The target is a putative protein from Alphaproteobacteria, distantly similar to the heme-degrading oxygenase IsdG.

Target sequence: MSKFIAMNRFKVQKGSEKDFEHVWLSRETHLHELPGFVEFHLLKGPEREDHVLYSSHTVWRSKEDFEAWTKSEQFRKAHARAGSGDVKPLYVGHPEFEGFTVLMEQTNDGTSKTPVAAE

Starting nanobody, numbered sequentially along the chain: QVQLVESGGGSVQAGGSLRLSCAASGSFFRIILMGWYRQAPGKQRELVAAIAGNGKAFYADFVKGRFTISRDNAKNTVYLQMNSLKPEDTAVYYCKAIFSADWWGEYLYFYWGQGTQVTVSS

Folding the sequences together gives this model.
């Protein structure tokens, strides 16, 4: 089973960087309790013309573990959006998702792992 | 549909104190973070303090322990206690609230209050 990396990219409007960071830094998550969760990083990326890029970087033991988690979250997300009003978003556009299958992993102790490709 | 009602601004002598409050009302899923920004004439609006629903607070470096942010979750209200006020604290203070439109807080939105004037005389 290859590890899977889920990245959700946030194009945060200029002027909202501290708001975004404070929201994330204040979260109490239970990520470590989820089946297949490995690690999480919140990443601050480059400044662009109209935003600063941020990304959540979540490592899962397998794509299947990630997908099992997202199915539950997608159900809640769909039900929670009813009644959203005329509000100003922190983002330029919407968050964008990319998923990556890990093809090679090396660690600082010299351990190298090349997962077998899934069929 | 969301309203932020600010109060507590005014004029005070240097060394004095003021307490600002900001009450949020209206239809929204969840308030994630509330806080205060300020804007002095000719300057950019800058963060003063913010507080999350769990009580975790963030302060700008210039606060240096003089201001304390707190919240009452039952009333969706935040307070900024401002002590040892200096003339350079003179500004319009704006409440800002960050809302989530979804349960897990991925889609974030904000509102500004109308601002309240704080004037500190030397």
């Amino acid at each position: 089973m290859s590890k899977f990396i889920a990245m959700n990219r946030f194009k945060v409007q200029k002027g909202s960087e501290k708001d975004f960071e404070h929201v994330w830094l204040s979260r109490e998550t239970h990520l470590h309790e989820l089946p297949g969760f490995v690690e999480f990083h919140l990443l601050k990326g480059p400044e662009r013309e109209d935003h600063v890029l941020y990304s959540s970087h979540t490592v899962w033991r397998s794509k299947e573990d990630f997908e099992a988690w997202t199915k539950s979250e997608q159900f809640r997300k769909a039900h929670a959006r009813a009644g959203s009003g005329d509000v100003k978003p922190l983002y330029v556009g919407h968050p964008e998702f990319e998923g990556f299958t890990v093809l090679m992993e090396q660690t600082n102790d010299g351990t190298s792992k090349t997962p077998v490709a899934a069929e | 549909q969301v309203q932020l009602v600010e109060s507590g601004g005014g004029s005070v002598q240097a060394g004095g104190s003021l307490r600002l409050s900001c009450a949020a009302s209206g239809s929204f899923f969840r308030i994630i973070l509330m806080g205060w920004y300020r804007q002095a004439p000719g300057k950019q609006r800058e963060l003063v303090a913010a507080i999350a629903g769990n009580g975790k607070a963030f302060y700008a470096d210039f606060v240096k322990g003089r201001f304390t942010i707190s919240r009452d979750n039952a009333k969706n209200t935040v307070y900024l206690q401002m002590n040892s006020l200096k003339p350079e604290d003179t500004a319009v203070y704006y409440c800002k609230a960050i809302f989530s439109a979804d349960w897990w807080g991925e889609y974030l939105y904000f509102y500004w209050g109308q601002g309240t004037q704080v004037t500190v005389s030397s």

All structures and binding outcomes here are computed predictions, not laboratory measurements.

## Design 1

The starting nanobody is the template, and two CDR3 residues change: isoleucine 98 to glutamine and leucine 108 to tryptophan. Both originals pack against target Val23 and Leu90. Introduced into this binder, the pair is a large setback for predicted binding. No reliable pose emerges. Glutamine may be too polar for this hydrophobic patch, or tryptophan too bulky.

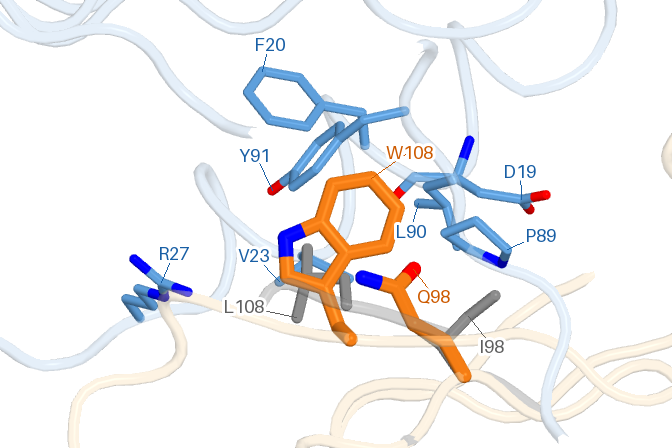
Binder Trp108 and Gln98 overlaid on the template's pose near Val23 and Leu90, with old side chains gray, new ones orange and target residues blue. In every panel, a dashed line is a polar contact in that particular model; only those that persist from model to model count as bonds in the text.

## Design 2

The replacements are phenylalanine 58 to threonine and tyrosine 109 to aspartate. Phe58, in CDR2, rests on target His22, Leu25 and Ser26; Tyr109, in CDR3, covers target Val87, Lys88 and Pro89. Predicted affinity is sharply reduced, and the model cannot place the binder convincingly. Losing either aromatic surface could be responsible.

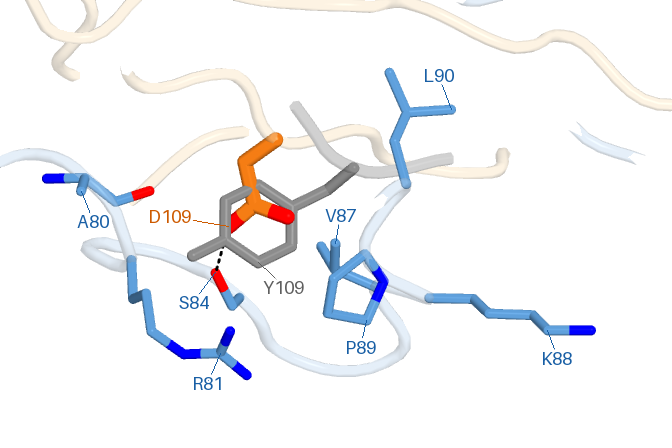
Tyrosine 109 to aspartate, near target Val87, Lys88 and Pro89.

## Design 3

This design changes phenylalanine 29 to proline in CDR1 and phenylalanine 110 to leucine in CDR3. Phe29 touches target Ala80; Phe110 packs along target Lys88, Pro89 and Leu90. In silico, affinity declines relative to the template. Pro29 makes no lasting contact, while Leu110 loses Pro89 and the backbone hydrogen bond to Lys88. Reduced packing is a plausible cause.

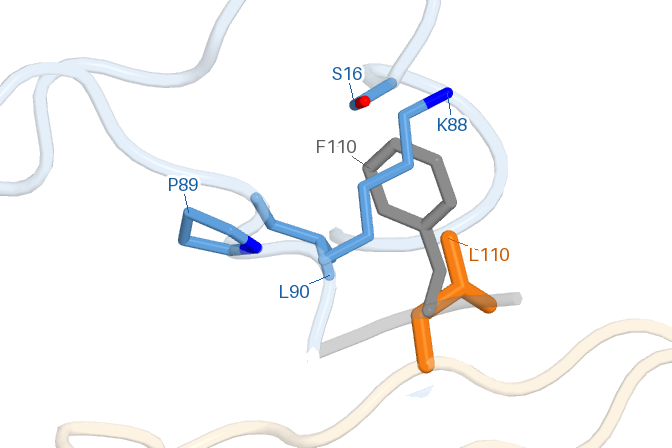
Phenylalanine 110 to leucine, beside target Lys88, Pro89 and Leu90.

## Design 4

The replacements are leucine 33 to valine and aspartate 102 to glutamine. Leu33, in CDR1, meets target His22 and Val23; Asp102, in CDR3, grazes target Lys77 and Ala80. The predicted binding outcome, against the template, is a loss. Val33 keeps the same partners and Gln102 packs on Lys77, so the contacts offer no clear explanation.

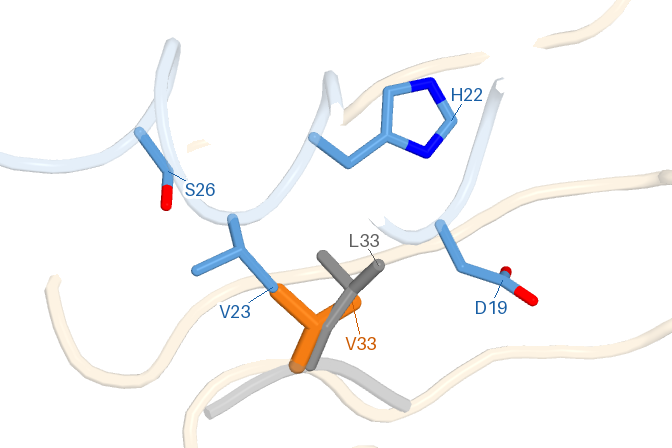
Leucine 33 to valine, facing target His22 and Val23.

## Design 5

Here asparagine 54 to glutamine accompanies phenylalanine 110 to leucine. Asn54, in CDR2, hydrogen-bonds to target Glu28 and the Ser26 backbone; Phe110 lies along target Lys88 to Leu90. For this variant, modelled binding probably deteriorates. Gln54 loses the Glu28 bond, and Leu110 again misses Pro89. The recurrence suggests that the ring's reach matters.

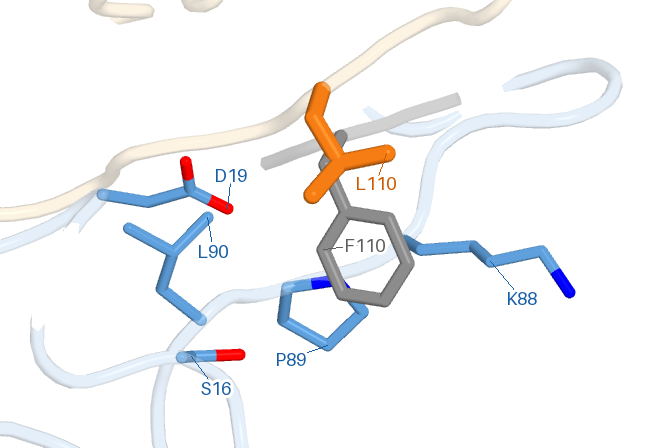
Phenylalanine 110 to leucine, with target Lys88, Pro89 and Leu90.

## Design 6

The replacements are aspartate 102 to valine and tyrosine 111 to lysine. Asp102 skims target Lys77; Tyr111, in CDR3, touches target Val87 and bonds to the Asp86 backbone. In this model, the pair appears to leave the binder no better or worse at binding, and the template stays. Val102 packs on Lys77 and Lys111 forms a salt bridge with Asp86, gains perhaps offset by hydrogen bonds lost elsewhere.

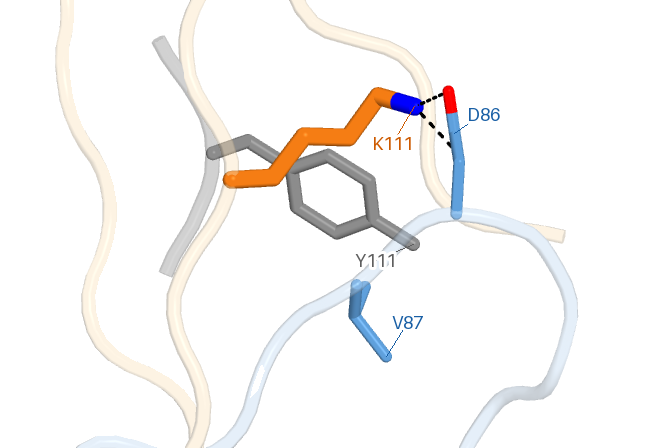
Tyrosine 111 to lysine, beside target Asp86 and Val87.

## Design 7

Two CDR2 residues change: lysine 56 to arginine and phenylalanine 58 to leucine. Lys56 bonds to the target's Leu25 backbone, and Phe58 covers target His22, Leu25 and Ser26. These replacements are a setback for predicted binding. Arg56 adds contacts, but Leu58 only brushes His22, suggesting that this helix surface needs a broad ring.

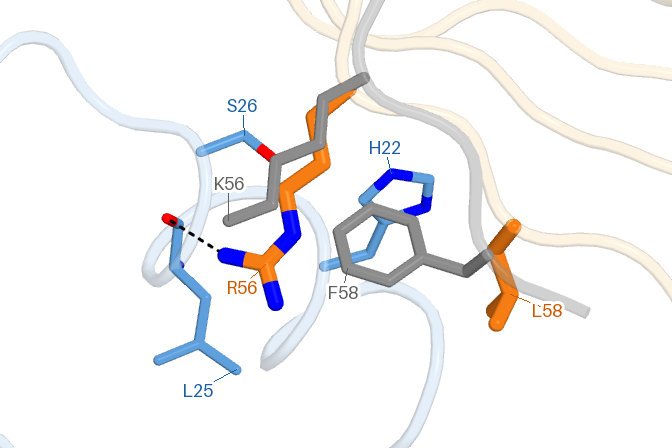
Lysine 56 to arginine and phenylalanine 58 to leucine, against target His22, Leu25 and Ser26.

## Design 8

The replacements are leucine 33 to glycine and tryptophan 104 to tyrosine. Leu33 packs against target His22 and Val23, and Trp104, in CDR3, against target Glu73. Predicted affinity is greatly reduced, with no dependable pose. Glycine removes a packing side chain and may loosen CDR1, although the smaller ring at 104 could also contribute.

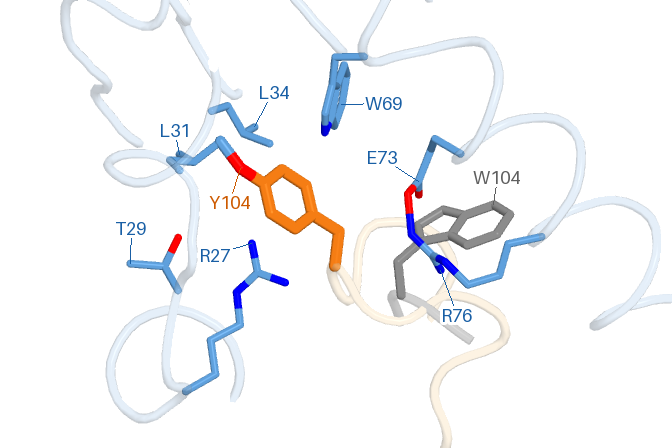
Tryptophan 104 to tyrosine, near target Trp69, Glu73 and Arg76.

## Design 9

This design changes tyrosine 109 to phenylalanine and tyrosine 111 to valine. Tyr109 covers target Val87 to Pro89; Tyr111 meets target Asp86 and Val87. In silico, affinity is on par with the template, which is retained. Phe109 keeps its partners and adds target Ala82, while Val111 scarcely reaches Asp86. Both the hydroxyl at 109 and the ring at 111 seem dispensable.

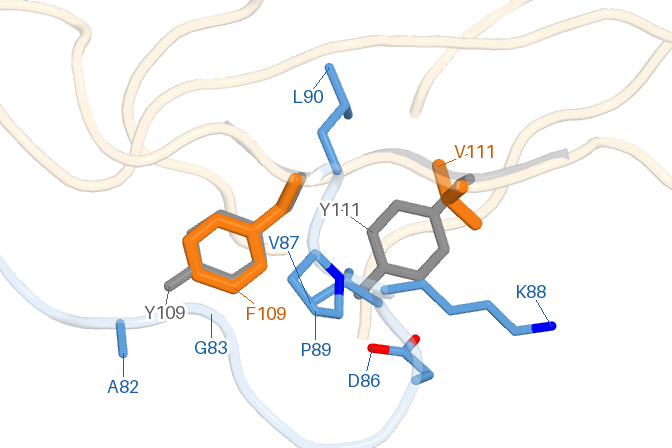
Tyrosine 109 to phenylalanine and tyrosine 111 to valine, along target Asp86 to Pro89.

## Design 10

Two CDR3 residues change: phenylalanine 99 to leucine and glutamate 106 to leucine. Phe99 has no consistent partner; Glu106 hydrogen-bonds to target Asn8 and forms a salt bridge with target Lys77. The predicted binding outcome is a gain, and this design becomes the template.

Leu99 packs on target Val87. Leu106 gives up both polar side-chain interactions but keeps a backbone bond to target Tyr91. With target Phe10 and Trp24 nearby, shedding water from glutamate may have cost more than its bonds repaid, though neither replacement is tested alone.

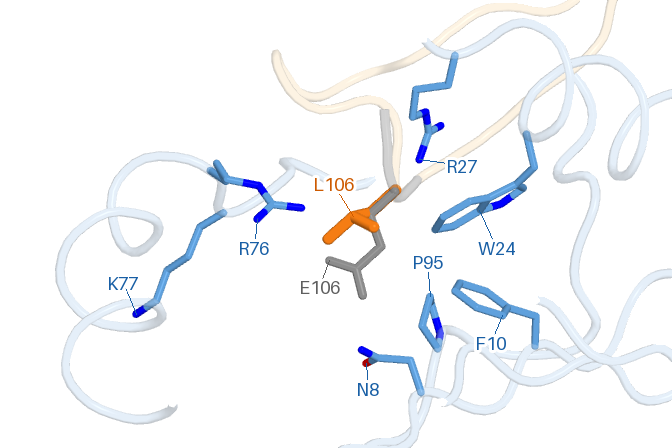
Glutamate 106 to leucine, among target Asn8, Phe10, Trp24 and Lys77.

## Design 11

The replacements are tyrosine 107 to histidine and tyrosine 109 to isoleucine. Tyr107, in CDR3, rests on target Pro95, and Tyr109 on target Val87 to Pro89. For this variant, modelled binding probably deteriorates severely. Both new residues keep those partners, although binder Leu99 loses Val87 and framework Leu47 loses target Lys18. These small changes hardly explain so large a drop.

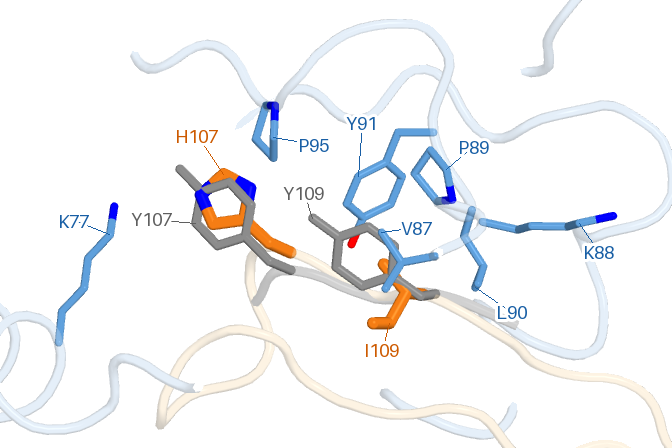
Tyrosine 107 to histidine and tyrosine 109 to isoleucine, near target Pro95 and Val87 to Pro89.

## Design 12

Now tyrosine 107 to histidine accompanies tyrosine 111 to aspartate. The original rings touch target Pro95 and Asp86, respectively. In this model, the pair appears to leave the binder far worse at binding, with its placement uncertain. Suspicion falls on the smaller, more polar His107, shared with design 11, but Asp111 may also repel Asp86.

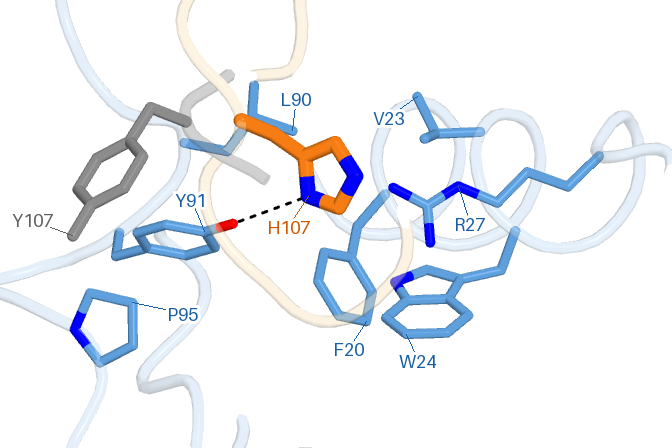
Tyrosine 107 to histidine, near target Tyr91 and Pro95.

## Design 13

The replacements are aspartate 102 to lysine and leucine 108 to valine. In this template, Asp102 touches target Ala78, and Leu108 packs against target Val23, Leu90 and Tyr91. The pair is a major setback for predicted binding, and no trustworthy complex results. Valine may underfill the hydrophobic site, or lysine may repel target Lys77.

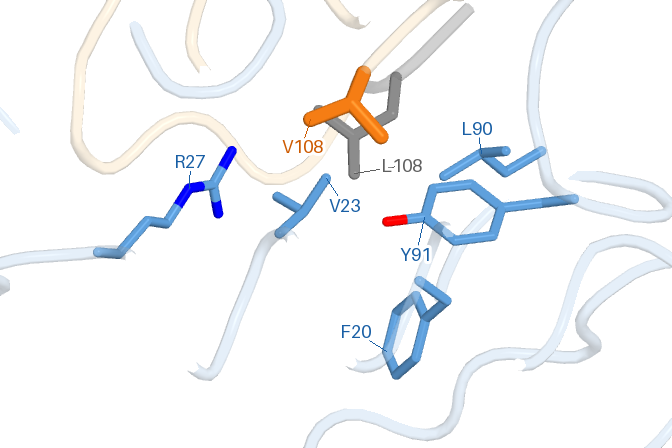
Leucine 108 to valine, among target Phe20, Val23, Leu90 and Tyr91.

## Design 14

The same positions change differently: aspartate 102 to methionine, beside target Ala78, and leucine 108 to threonine, against target Val23, Leu90 and Tyr91. Predicted affinity is again steeply reduced, without a settled pose. Since position 102 tolerated valine earlier, the short, polar Thr108 is the likelier cause.

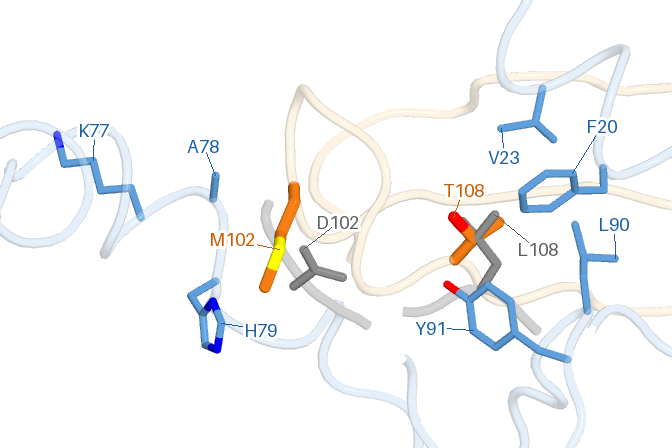
Leucine 108 to threonine and aspartate 102 to methionine, near target Val23, Leu90 and Ala78.

## Design 15

This design combines aspartate 102 to lysine with tyrosine 109 to aspartate. The originals touch target Ala78 and Val87 to Pro89, respectively. In silico, affinity falls far below the template's, and the pose is unresolved. Charge probably suits the nonpolar surface at 109 poorly, but both replacements have appeared in other steep losses.

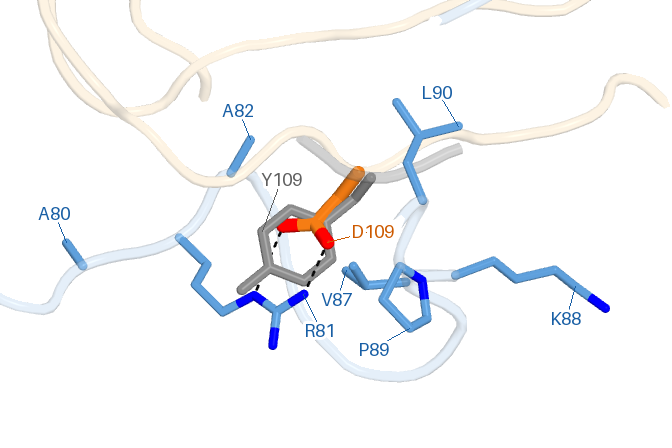
Tyrosine 109 to aspartate, facing target Val87, Lys88 and Pro89.

## Design 16

The replacements are phenylalanine 28 to tyrosine and leucine 108 to phenylalanine. Phe28, in CDR1, has no regular target contact; Leu108 meets target Val23, Leu90 and Tyr91. The predicted binding outcome is a gain, making this the new template.

Tyr28 still lacks a partner. Phe108 keeps leucine's contacts, including the backbone bond to Leu90, and adds target Phe20, Trp24 and Arg27. It plausibly fills a site that valine and threonine underfill and tryptophan may crowd, although its effect is not isolated.

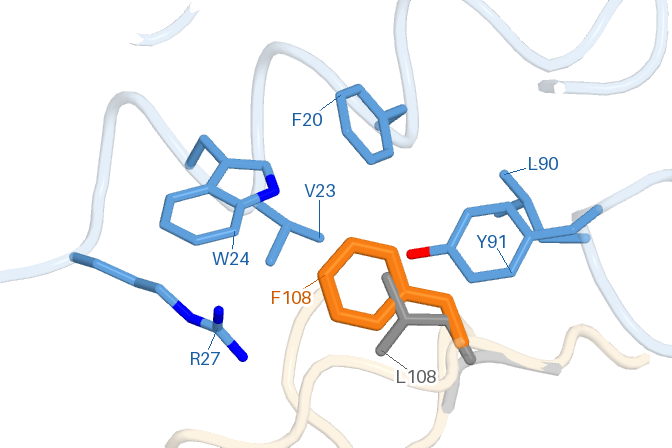
Leucine 108 to phenylalanine, among target Phe20, Val23, Trp24, Arg27, Leu90 and Tyr91.

## Design 17

The replacements are lysine 56 to tyrosine and tryptophan 104 to leucine. Lys56 bonds to the target's Leu25 backbone; Trp104 now lies across target Arg27, Glu28 and Thr29. For this variant, modelled binding probably deteriorates greatly. No credible pose is found, and losing either lysine's bond or tryptophan's broad face could explain it.

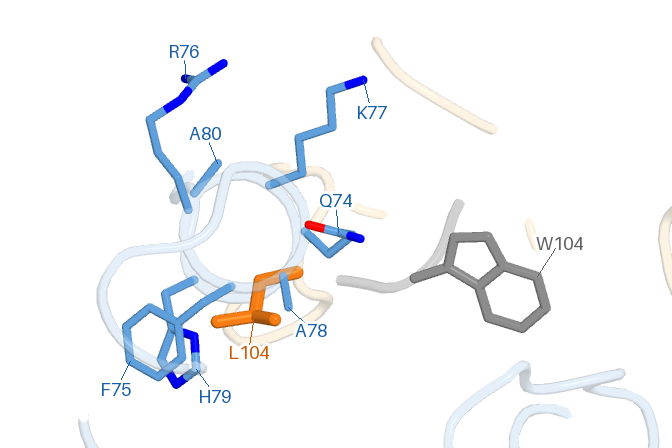
Tryptophan 104 to leucine, overlaid on the template's pose, with target Gln74 to Ala80.

## What the predictions favor

Design 16 is the best overall, carrying Tyr28, Leu99, Leu106 and Phe108. Its predicted binding is far better than the starting nanobody's, with moderate confidence in the interface.

Final sequence: QVQLVESGGGSVQAGGSLRLSCAASGSYFRIILMGWYRQAPGKQRELVAAIAGNGKAFYADFVKGRFTISRDNAKNTVYLQMNSLKPEDTAVYYCKAILSADWWGLYFYFYWGQGTQVTVSS

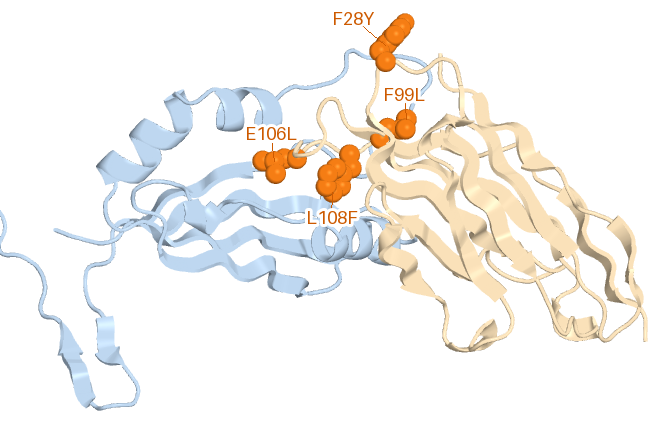
The final complex, with the target pale blue, the binder pale orange and replaced side chains as orange spheres.

The predictions favor a hydrophobic CDR3 core. Binder Phe108 and Ile98 cover target Val23 and Leu90, while Leu106 now packs against target Phe10, Trp24, Ala78 and His79. Aromatic rings at binder 107, 109 and 110 meet target Pro95 and Val87 to Pro89, supported by backbone hydrogen bonds from 108 and 110.

Along the target's helix, the predictions favor keeping binder Leu33, Phe58 and the bonding side chains of Asn54 and Lys56, with Trp104 on the adjoining loop. Binder Tyr37 and Lys96 anchor target Asp19, though neither was varied. Positions 102 and 111 tolerate some change.

Because every replacement came in a pair, individual assignments remain inferences. Even so, the predictions argue against small or polar residues at 108, tryptophan there, histidine at 107, aspartate at 109, and shrinking the side chains at 33, 58, 104 or 110.